The starting design is a 115-residue nanobody directed at a DUF2867 domain-containing protein from Actinoplanes. Structures and outcomes here are computed rather than measured, so every effect on binding is a prediction.

Target sequence: MTTVSEIDPAPALVTLADLTPVHYRESFTLPITSPSSALPITSPSSASPITSTSGVGPARTAEQWARLVLERAPWKARAQMLTAWTLLGIPLAPPWSRTQVLGWRIVRNTPAAIVLESRAALGITARLVFHTSGTHLTQVMLVRYDHRPGRLVWSRLAPGHRRFIRSLLSRL

Starting nanobody: EVQLVESGGGLVQAGESLRLSCAASGSISSSLVAGWYRQPPGKQREGVAAIFSDGEAGYAESVKGRFAISKANAKNTVYLQMNSLRPEDTAVYYCKVISRYGPYWGQGTQVTVSS

The two are predicted to dock like this:
């Protein structure tokens, strides 16, 4: 059974997110099963030498994990996210653009980590990080209040957001 | 600004079909999601079906296999085909489109399914 744990955000991921100052932070982590690097029946493969043979399913990149969590969420959850974000005045990226995940702009993308950004008109800038170690998927949410209403708004939304993101991650 | 107008509602017998249409005054090809919600008598509005920008659709469990959502971008129209209607499908049905600029709702169309 997969258990989602709330943790303190790792300092390296906070630095990677590159948001200054950080007024709010949350982080969750869960164990993941990497795709097998060998087939149940075999491996190997023509090219295989070894690692990327045939039978090897590559581990998911951080981007692939972010899309699984967000874009493959249940349809009601995706509609709720898009409704909430557009009501907050977030200028979501077009869905056909490849430089976004569910409307959030990609600001950093490596195999191990992806950083997404949104800016809400009500005075909130958020950075959402997904990091994979191969054995764990870690999500970090960092928020900066750009204006006084942003603090008030986020303080009311944050508890629900923590429950919502835990629910999304637990479906993995 | 996008205006949404639903049509196709009415009174039908259980087991019959209806097709709802939602005509948009502007392009829906750039919409993030379009869908249908319903409000049964005395109950809260609930999601029925949605179609996302990539064409994937989602349905409430109570309507899976009976309802089908589709979108015709060239006509700026979202459809809900409702087959095998049941009395519990009686509700006001609302179209909703979420663009990059916000959600928009239609005025609603009544569907009544008699036994």
């Amino acid at each position: 059974m997969t258990t989602v744990s709330e943790i303190d955000p790792a300092p390296a991921l906070v630095t990677l997110a590159d948001l200054t100052p950080v007024h709010y932070r949350e982080s969750f982590t869960l164990p993941i099963t990497s795709p097998s690097s060998a087939l149940p029946i075999t491996s190997p493969s023509s090219a295989s030498p070894i690692t990327s043979t045939s039978g090897v399913g590559p581990a998911r990149t951080a981007e692939q994990w972010a899309r699984l969590v967000l874009e493959r969420a249940p349809w009601k959850a995706r509609a709720q996210m898009l409704t909430a974000w557009t009501l907050l005045g977030i200028p979501l990226a077009p869905p056909w653009s490849r430089t976004q995940v569910l409307g959030w702009r990609i600001v950093r993308n490596t195999p191990a980590a992806i950083v997404l950004e949104s800016r809400a008109a009500l005075g909130i800038t958020a950075r959402l990080v997904f990091h994979t170690s191969g054995t764990h998927l870690t999500q970090v949410m960092l928020v900066r209040y750009d204006h006084r209403p942003g603090r008030l708004v986020w303080s009311r939304l944050a508890p629900g957001h923590r429950r919502f993101i835990r629910s999304l991650l637990s479906r993995l | 600004e996008v205006q949404l107008v639903e049509s196709g509602g009415g009174l039908v017998q259980a087991g019959e079909s209806l097709r709802l249409s939602c005509a948009a005054s502007g392009s829906i090809s750039s919409s993030l999601v379009a869908g249908w919600y319903r409000q049964p008598p005395g109950k809260q509005r609930e999601g029925v079906a949605a179609i996302f920008s990539d064409g994937e659709a989602g349905y409430a469990e109570s309507v899976k296999g009976r309802f089908a959502i589709s979108k015709a971008n060239a006509k700026n129209t979202v459809y809900l085909q409702m087959n095998s209607l049941r009395p519990e499908d009686t509700a006001v049905y609302y179209c909703k489109v979420i663009s990059r600029y916000g959600p928009y709702w239609g005025q609603g169309t009544q569907v009544t399914v008699s036994s």

Residues are numbered sequentially along each chain, not by an antibody scheme. The nanobody sits across a target helix and the loop that follows it. In CDR2, Ala50 and Phe52 rest against the target's Trp75, with Phe52 also reaching Arg78. The backbone of the binder's Tyr59 hydrogen-bonds to Trp75, and its Glu56 forms a salt bridge with the target's Arg72.

Farther along the helix, CDR3 places Ile98 against the target's Leu82 and Thr83, Lys96 in a hydrogen bond with Thr83, and Pro103 against Leu87. The binder's Arg100 hydrogen-bonds to the backbone of Leu92 in the target loop and lies along Pro94. Leu32 of CDR1 spans the target's Leu82, Leu92 and Pro95, while Ser53 of CDR2 also meets Pro95.

Each step mutates the reference, meaning the best design so far, and is compared with it.

The first step, Gly102Arg in CDR3, gives a much better predicted binder. Like the glycine, the arginine only grazes the target's Thr86, so its own contacts do not explain the gain. Its neighbors change, however: Arg100 adds a backbone-to-backbone hydrogen bond with the target's Leu92, and Tyr101 settles against Pro91. Glycine is unusually flexible, and replacing it may favor a CDR3 shape that fits the target loop. This variant becomes the reference.

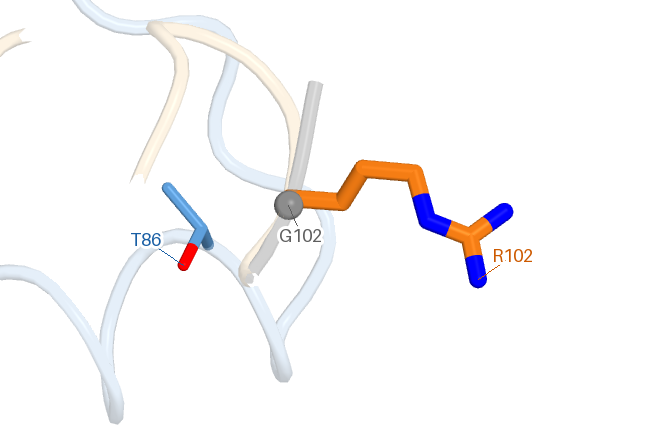
Gly102Arg beside the target's Thr86, with the old side chain in gray, the new one in orange and target residues in blue. Here and below, any dashes link polar atoms that lie close in one sampled model; the discussion ignores those that don't recur across predictions.

Phe52Val in CDR2 makes a far poorer predicted binder. The phenylalanine ring lies against the target's Trp75 and Arg78, whereas the valine variant cannot be placed on the target with confidence. Valine is also hydrophobic, but it probably lacks the reach and flat face needed to cover these large side chains. Phe52 stays.

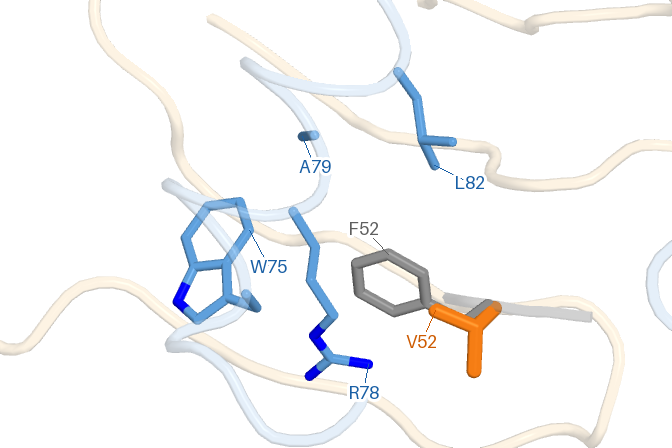
Phe52Val laid onto the earlier design's pose, with the target's Trp75, Arg78, Ala79 and Leu82.

Next, Glu56Asp and Tyr59Phe together yield a better predicted binder. In the reference, Glu56 now pairs with the target's Arg78, and the shorter aspartate keeps that salt bridge. Position 59 bonds to Trp75 through its backbone, so the bond survives removal of the tyrosine hydroxyl. Elsewhere, the binder's Val33 gains contact with the target's Leu82. A slightly closer fit is plausible, but neither CDR2 mutation can be credited alone. Both are carried forward.

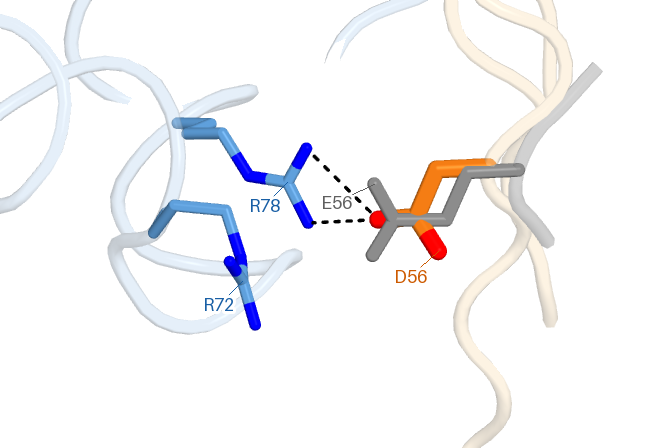
Glu56Asp with the target's Arg72 and Arg78.

With Ser53Leu in CDR2 and Tyr101Gln in CDR3, the design is a poorer predicted binder. Leucine extends the serine's contact with the target's Pro95 to Trp96, and the binder's Asp54 also meets Pro95. Glutamine, however, gives up the tyrosine's contact with Pro91 and merely brushes Thr86. The binder's Leu32 also separates from Leu92 and Pro95, and its Ile98 from Leu82. These nonpolar losses may outweigh the gains, though the pairing leaves the responsible mutation uncertain. Neither is kept.

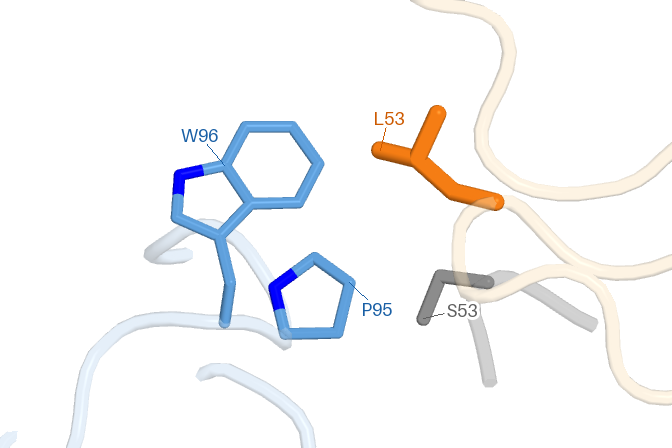
Ser53Leu with the target's Pro95 and Trp96.

Combining Val33Ile in CDR1 with Ile98Asp in CDR3 produces a much poorer predicted binder. Isoleucine at 33 keeps the target's Leu82 and adds Ala79. Aspartate at 98 trades nonpolar contact with Leu82 and Thr83 for a hydrogen bond to Thr83, and the binder's Tyr101 loses Pro91. A carboxylate is costly to strip of water beside a hydrophobic surface, which makes Asp98 the likelier cause, although this step does not isolate it. The reference is unchanged.

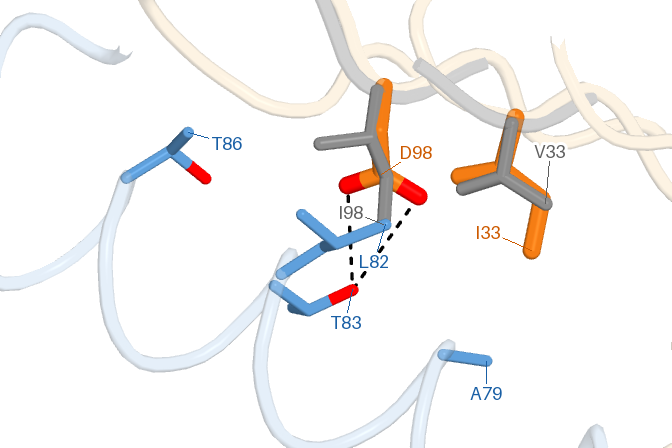
Ile98Asp and Val33Ile with the target's Ala79, Leu82, Thr83 and Thr86.

Val33Met on its own is a better predicted binder. The CDR1 side chain shifts its contact from the target's Leu82 to Ala79, a turn earlier on the helix. Meanwhile, the binder's Asp54 gains a salt bridge with Arg72, and its Leu32 loses Pro95. The long, flexible methionine may suit the space over the small alanine and let CDR2 settle nearer Arg72. Met33 joins the reference.

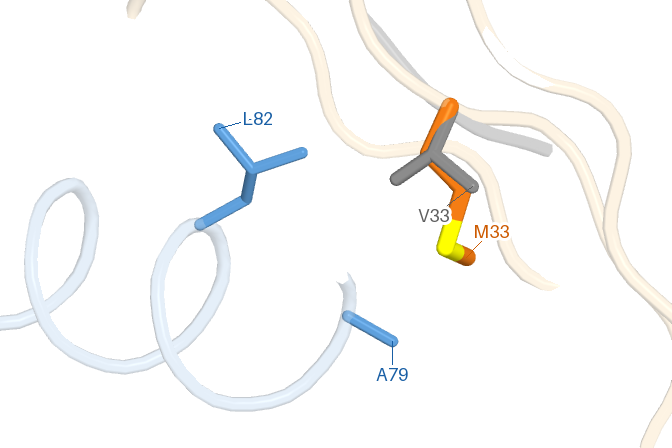
Val33Met with the target's Ala79 and Leu82.

Arg102His leaves the design an equally good predicted binder, or nearly so. Arginine skims the target's Thr86, histidine skims Thr86 and Leu87, and the binder's Pro103 adds contacts with Thr83 and Thr86. Since a shorter, mostly neutral side chain serves as well, the earlier gain here probably owes more to replacing glycine than to adding charge. The reference retains Arg102.

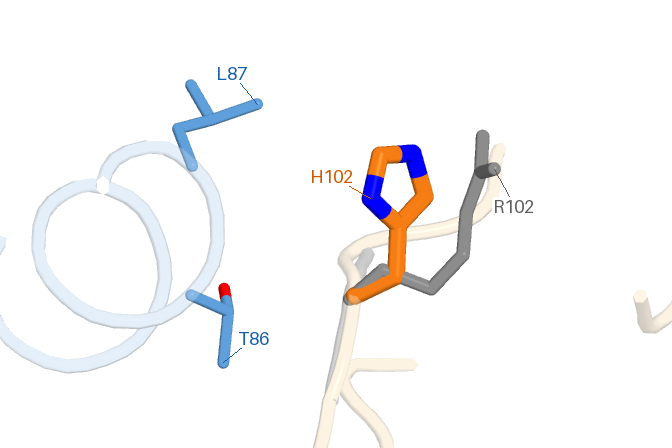
Arg102His with the target's Thr86 and Leu87.

A poorer predicted binder results from Phe52Met. In the current reference, the ring touches the target's Trp75, Arg78 and Leu82, but methionine holds only Arg78. The binder's Arg100 also moves away from the target's like-charged Arg105, evidently without making up the loss. Methionine has more reach than valine, yet seems unable to replace a broad aromatic surface, and it is set aside.

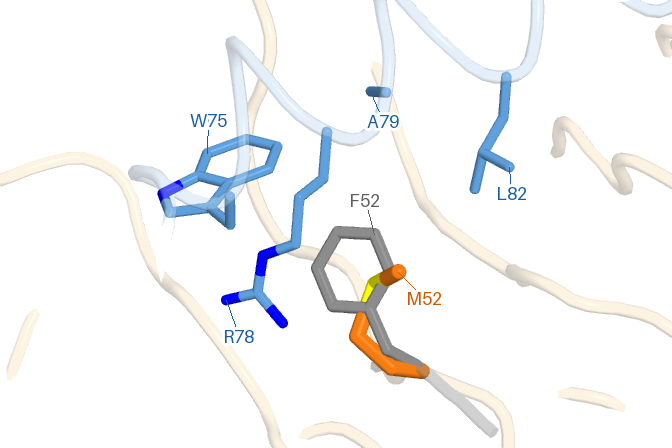
Phe52Met with the target's Trp75, Arg78, Ala79 and Leu82.

Ile98Leu, which only moves a branch in the side chain, gives a poorer predicted binder. Leucine keeps the target's Leu82 and Thr83 and adds Thr86, while the binder's Phe52 gains Ala79. Along CDR3, though, Arg100 loses its backbone-to-backbone bond with Leu92 and its proximity to Arg105, and Tyr101 leaves Pro91. Isoleucine branches at the beta carbon, next to the backbone, and may thereby help hold CDR3 against the target loop. It remains in place.

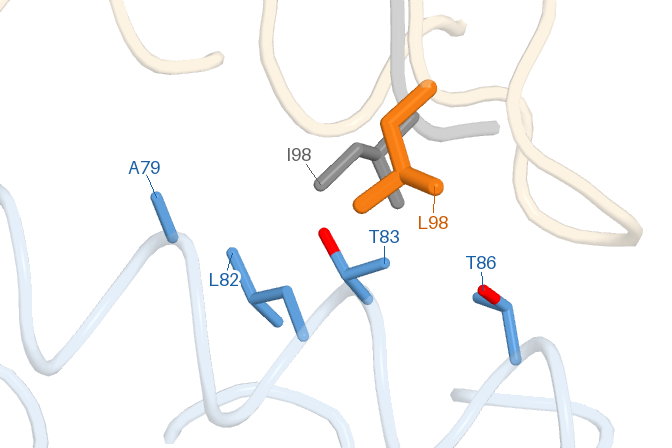
Ile98Leu with the target's Ala79, Leu82, Thr83 and Thr86.

After Gly58Leu in CDR2, the nanobody is a far poorer predicted binder. The glycine makes only glancing contact with the target's Trp75, and the leucine variant has no reliable modeled placement. Position 58 directly precedes the backbone hydrogen bond from Phe59 to Trp75, so a bulky side chain may block this close approach. Gly58 is kept.

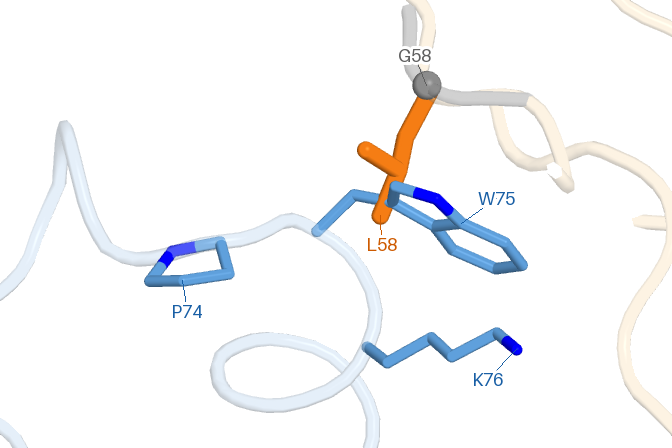
Gly58Leu laid onto the earlier design's pose, with the target's Pro74, Trp75 and Lys76.

Arg100Tyr in CDR3 is a much poorer predicted binder. Arg100 bonds to the backbone of the target's Leu92 through both its side chain and its own backbone, and lies along Ala93 and Pro94, despite the nearby positive charge of Arg105. Tyrosine rests on Pro94 and Pro95 but loses the bonds to Leu92. Aromatic rings often pair well with proline, but here that appears to be a poor exchange for hydrogen bonding, and the mutation is dropped.

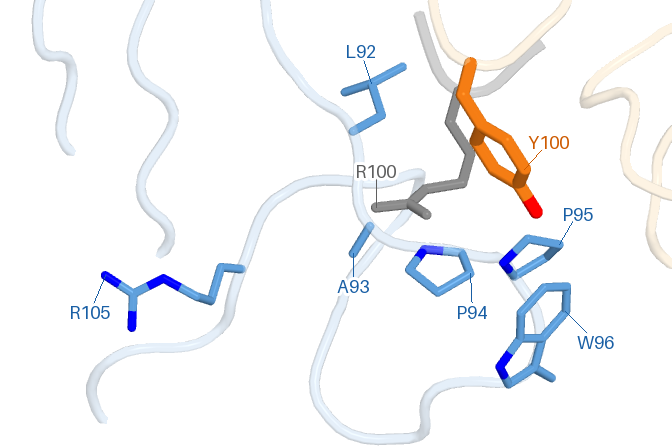
Arg100Tyr with the target loop from Leu92 to Trp96, and Arg105.

Gly58Tyr likewise makes a far poorer predicted binder. The light touch of glycine on the target's Trp75 again gives way to a complex with no dependable arrangement. An aromatic side chain fares like an aliphatic one, suggesting that this position has little room or needs a backbone shape that glycine allows. The reference stands.

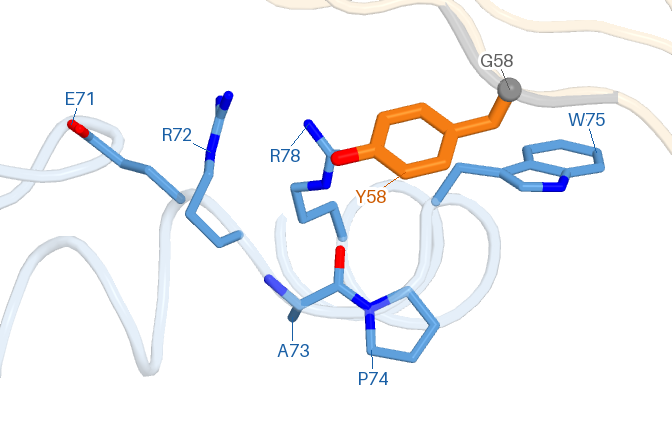
Gly58Tyr laid onto the earlier design's pose, with the target's Glu71 through Trp75, and Arg78.

Arg100Leu yields a poorer predicted binder. Of the arginine's contacts, leucine preserves only the target's Pro94, and the hydrogen bonds to Leu92 disappear. The binder's Leu32 regains Pro95, but its Tyr101 loses Pro91. Removing the positive charge near Arg105 apparently does not repay the loss of a hydrogen-bonding side chain, so Arg100 stays.

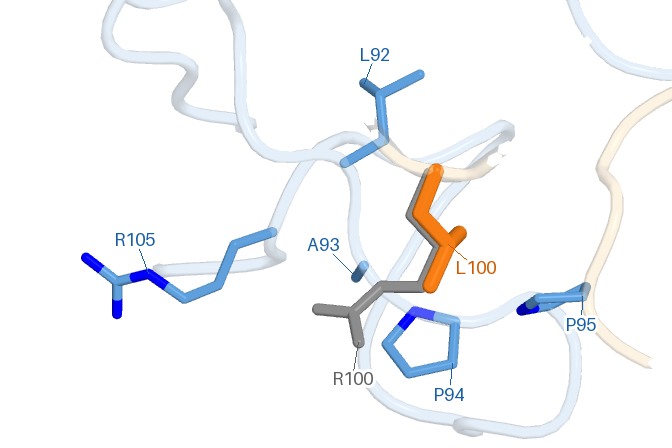
Arg100Leu with the target's Leu92 through Pro95, and Arg105.

With Ile98Val, the design is a comparable predicted binder. Valine keeps the target's Leu82 and exchanges Thr83 for Thr86, while the binder's Lys96 and Pro103 close in on Thr83. The CDR3 contacts with the target loop survive. Valine shares isoleucine's beta branch, which leucine and aspartate lack, supporting the idea that this shape matters. With no clear gain, the reference keeps Ile98.

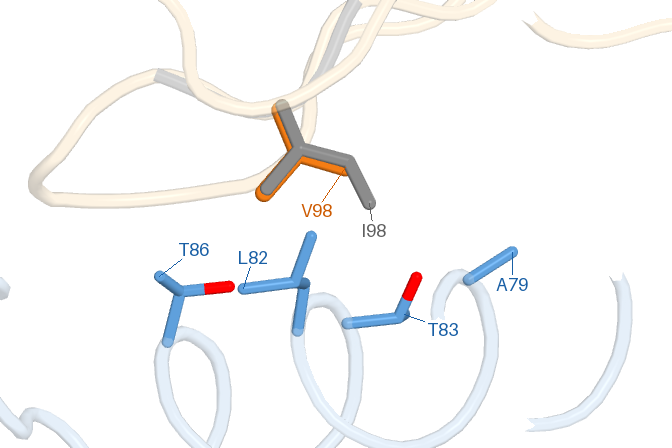
Ile98Val with the target's Ala79, Leu82, Thr83 and Thr86.

The mutation Arg100Lys gives a poorer predicted binder. Lysine loses the bonds to the target's Leu92 and the contacts with Ala93 and Pro94, making only faint contact with Thr86 and Ile90. The binder's Tyr101 leaves Pro91, although Phe52 picks up Ala79. Positive charge alone is therefore insufficient. Taken with tyrosine and leucine, the result points to arginine's reach and its flat, hydrogen-donating guanidinium group. Lysine is not adopted.

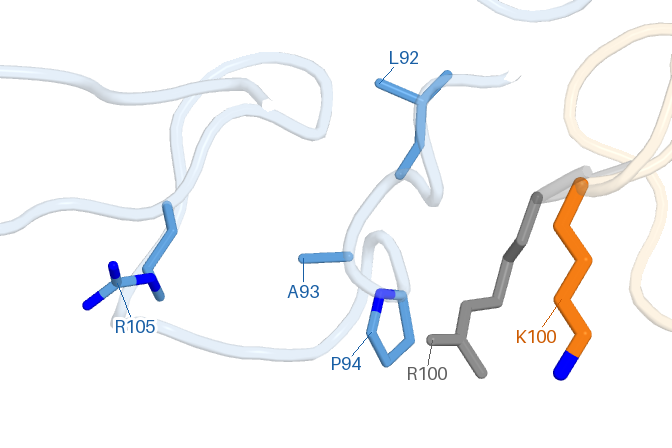
Arg100Lys with the target's Leu92, Ala93, Pro94 and Arg105.

Ser53Phe makes neither a better nor a poorer predicted binder. The ring adds the target's Trp96 to the serine's contact with Pro95. The binder's Leu32 regains Pro95, and its Arg100 meets Leu92 and Pro95 while withdrawing from Arg105. The contacts do not explain why these additions bring no benefit. Tolerance of a large residue here does hint that Tyr101Gln was the costlier partner of Ser53Leu. Ser53 remains.

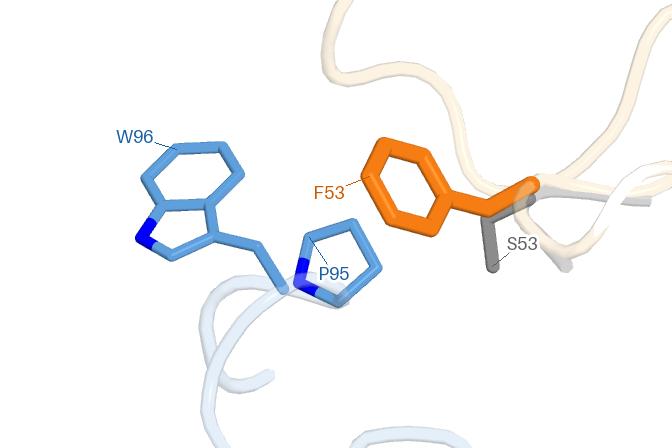
Ser53Phe with the target's Pro95 and Trp96.

Phe52Ile produces a far poorer predicted binder. Isoleucine touches the target's Arg78 but loses Trp75 and Leu82. The binder's Asp56 also loses its salt bridge with Arg78, and its Arg100 moves away from Ala93 and Arg105. Every nonaromatic replacement tried here falls short, the beta-branched ones most severely, suggesting that the ring both covers the helix and helps position CDR2. Phe52 is retained.

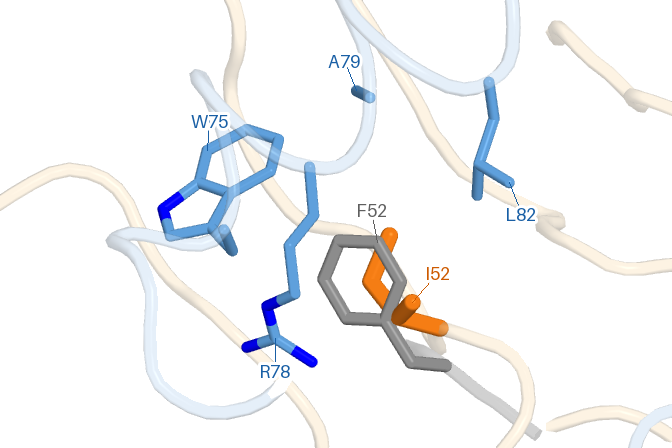
Phe52Ile with the target's Trp75, Arg78, Ala79 and Leu82.

The best design overall carries Val33Met, Glu56Asp, Tyr59Phe and Gly102Arg. It is a much better predicted binder than the start, and its interface is modeled with confidence.

Final nanobody: EVQLVESGGGLVQAGESLRLSCAASGSISSSLMAGWYRQPPGKQREGVAAIFSDGDAGFAESVKGRFAISKANAKNTVYLQMNSLRPEDTAVYYCKVISRYRPYWGQGTQVTVSS

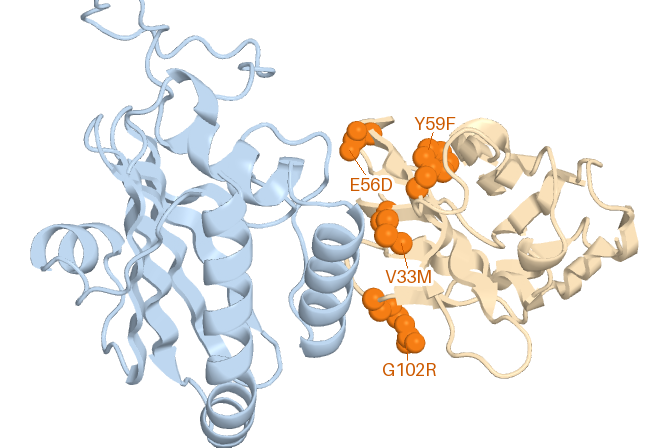
The whole final complex, with the target in pale blue, the binder in pale orange and the side chains that differ from the start as orange spheres.

Along the target helix, the predictions favor an aromatic ring at binder position 52 over Trp75, Arg78 and Leu82, methionine at 33 over Ala79, and a beta-branched hydrophobic residue at 98 against Leu82. Aspartates at 54 and 56 complement the target's Arg72 and Arg78, while glycine at 58 appears to let the backbone at 59 reach Trp75.

At the target loop, they favor arginine at binder position 100, bonded to the Leu92 backbone, and tyrosine at 101 against Pro91. Position 102 does better with arginine than glycine and accepts histidine, while 53 takes serine or phenylalanine. The changes to avoid are bulk at 58, aliphatic replacements at 52, any of the tested substitutes for Arg100, and leucine or probably a negative charge at 98. Extra contacts are expected to be worth little if they cost the binder its hold on Trp75 or the Leu92 backbone.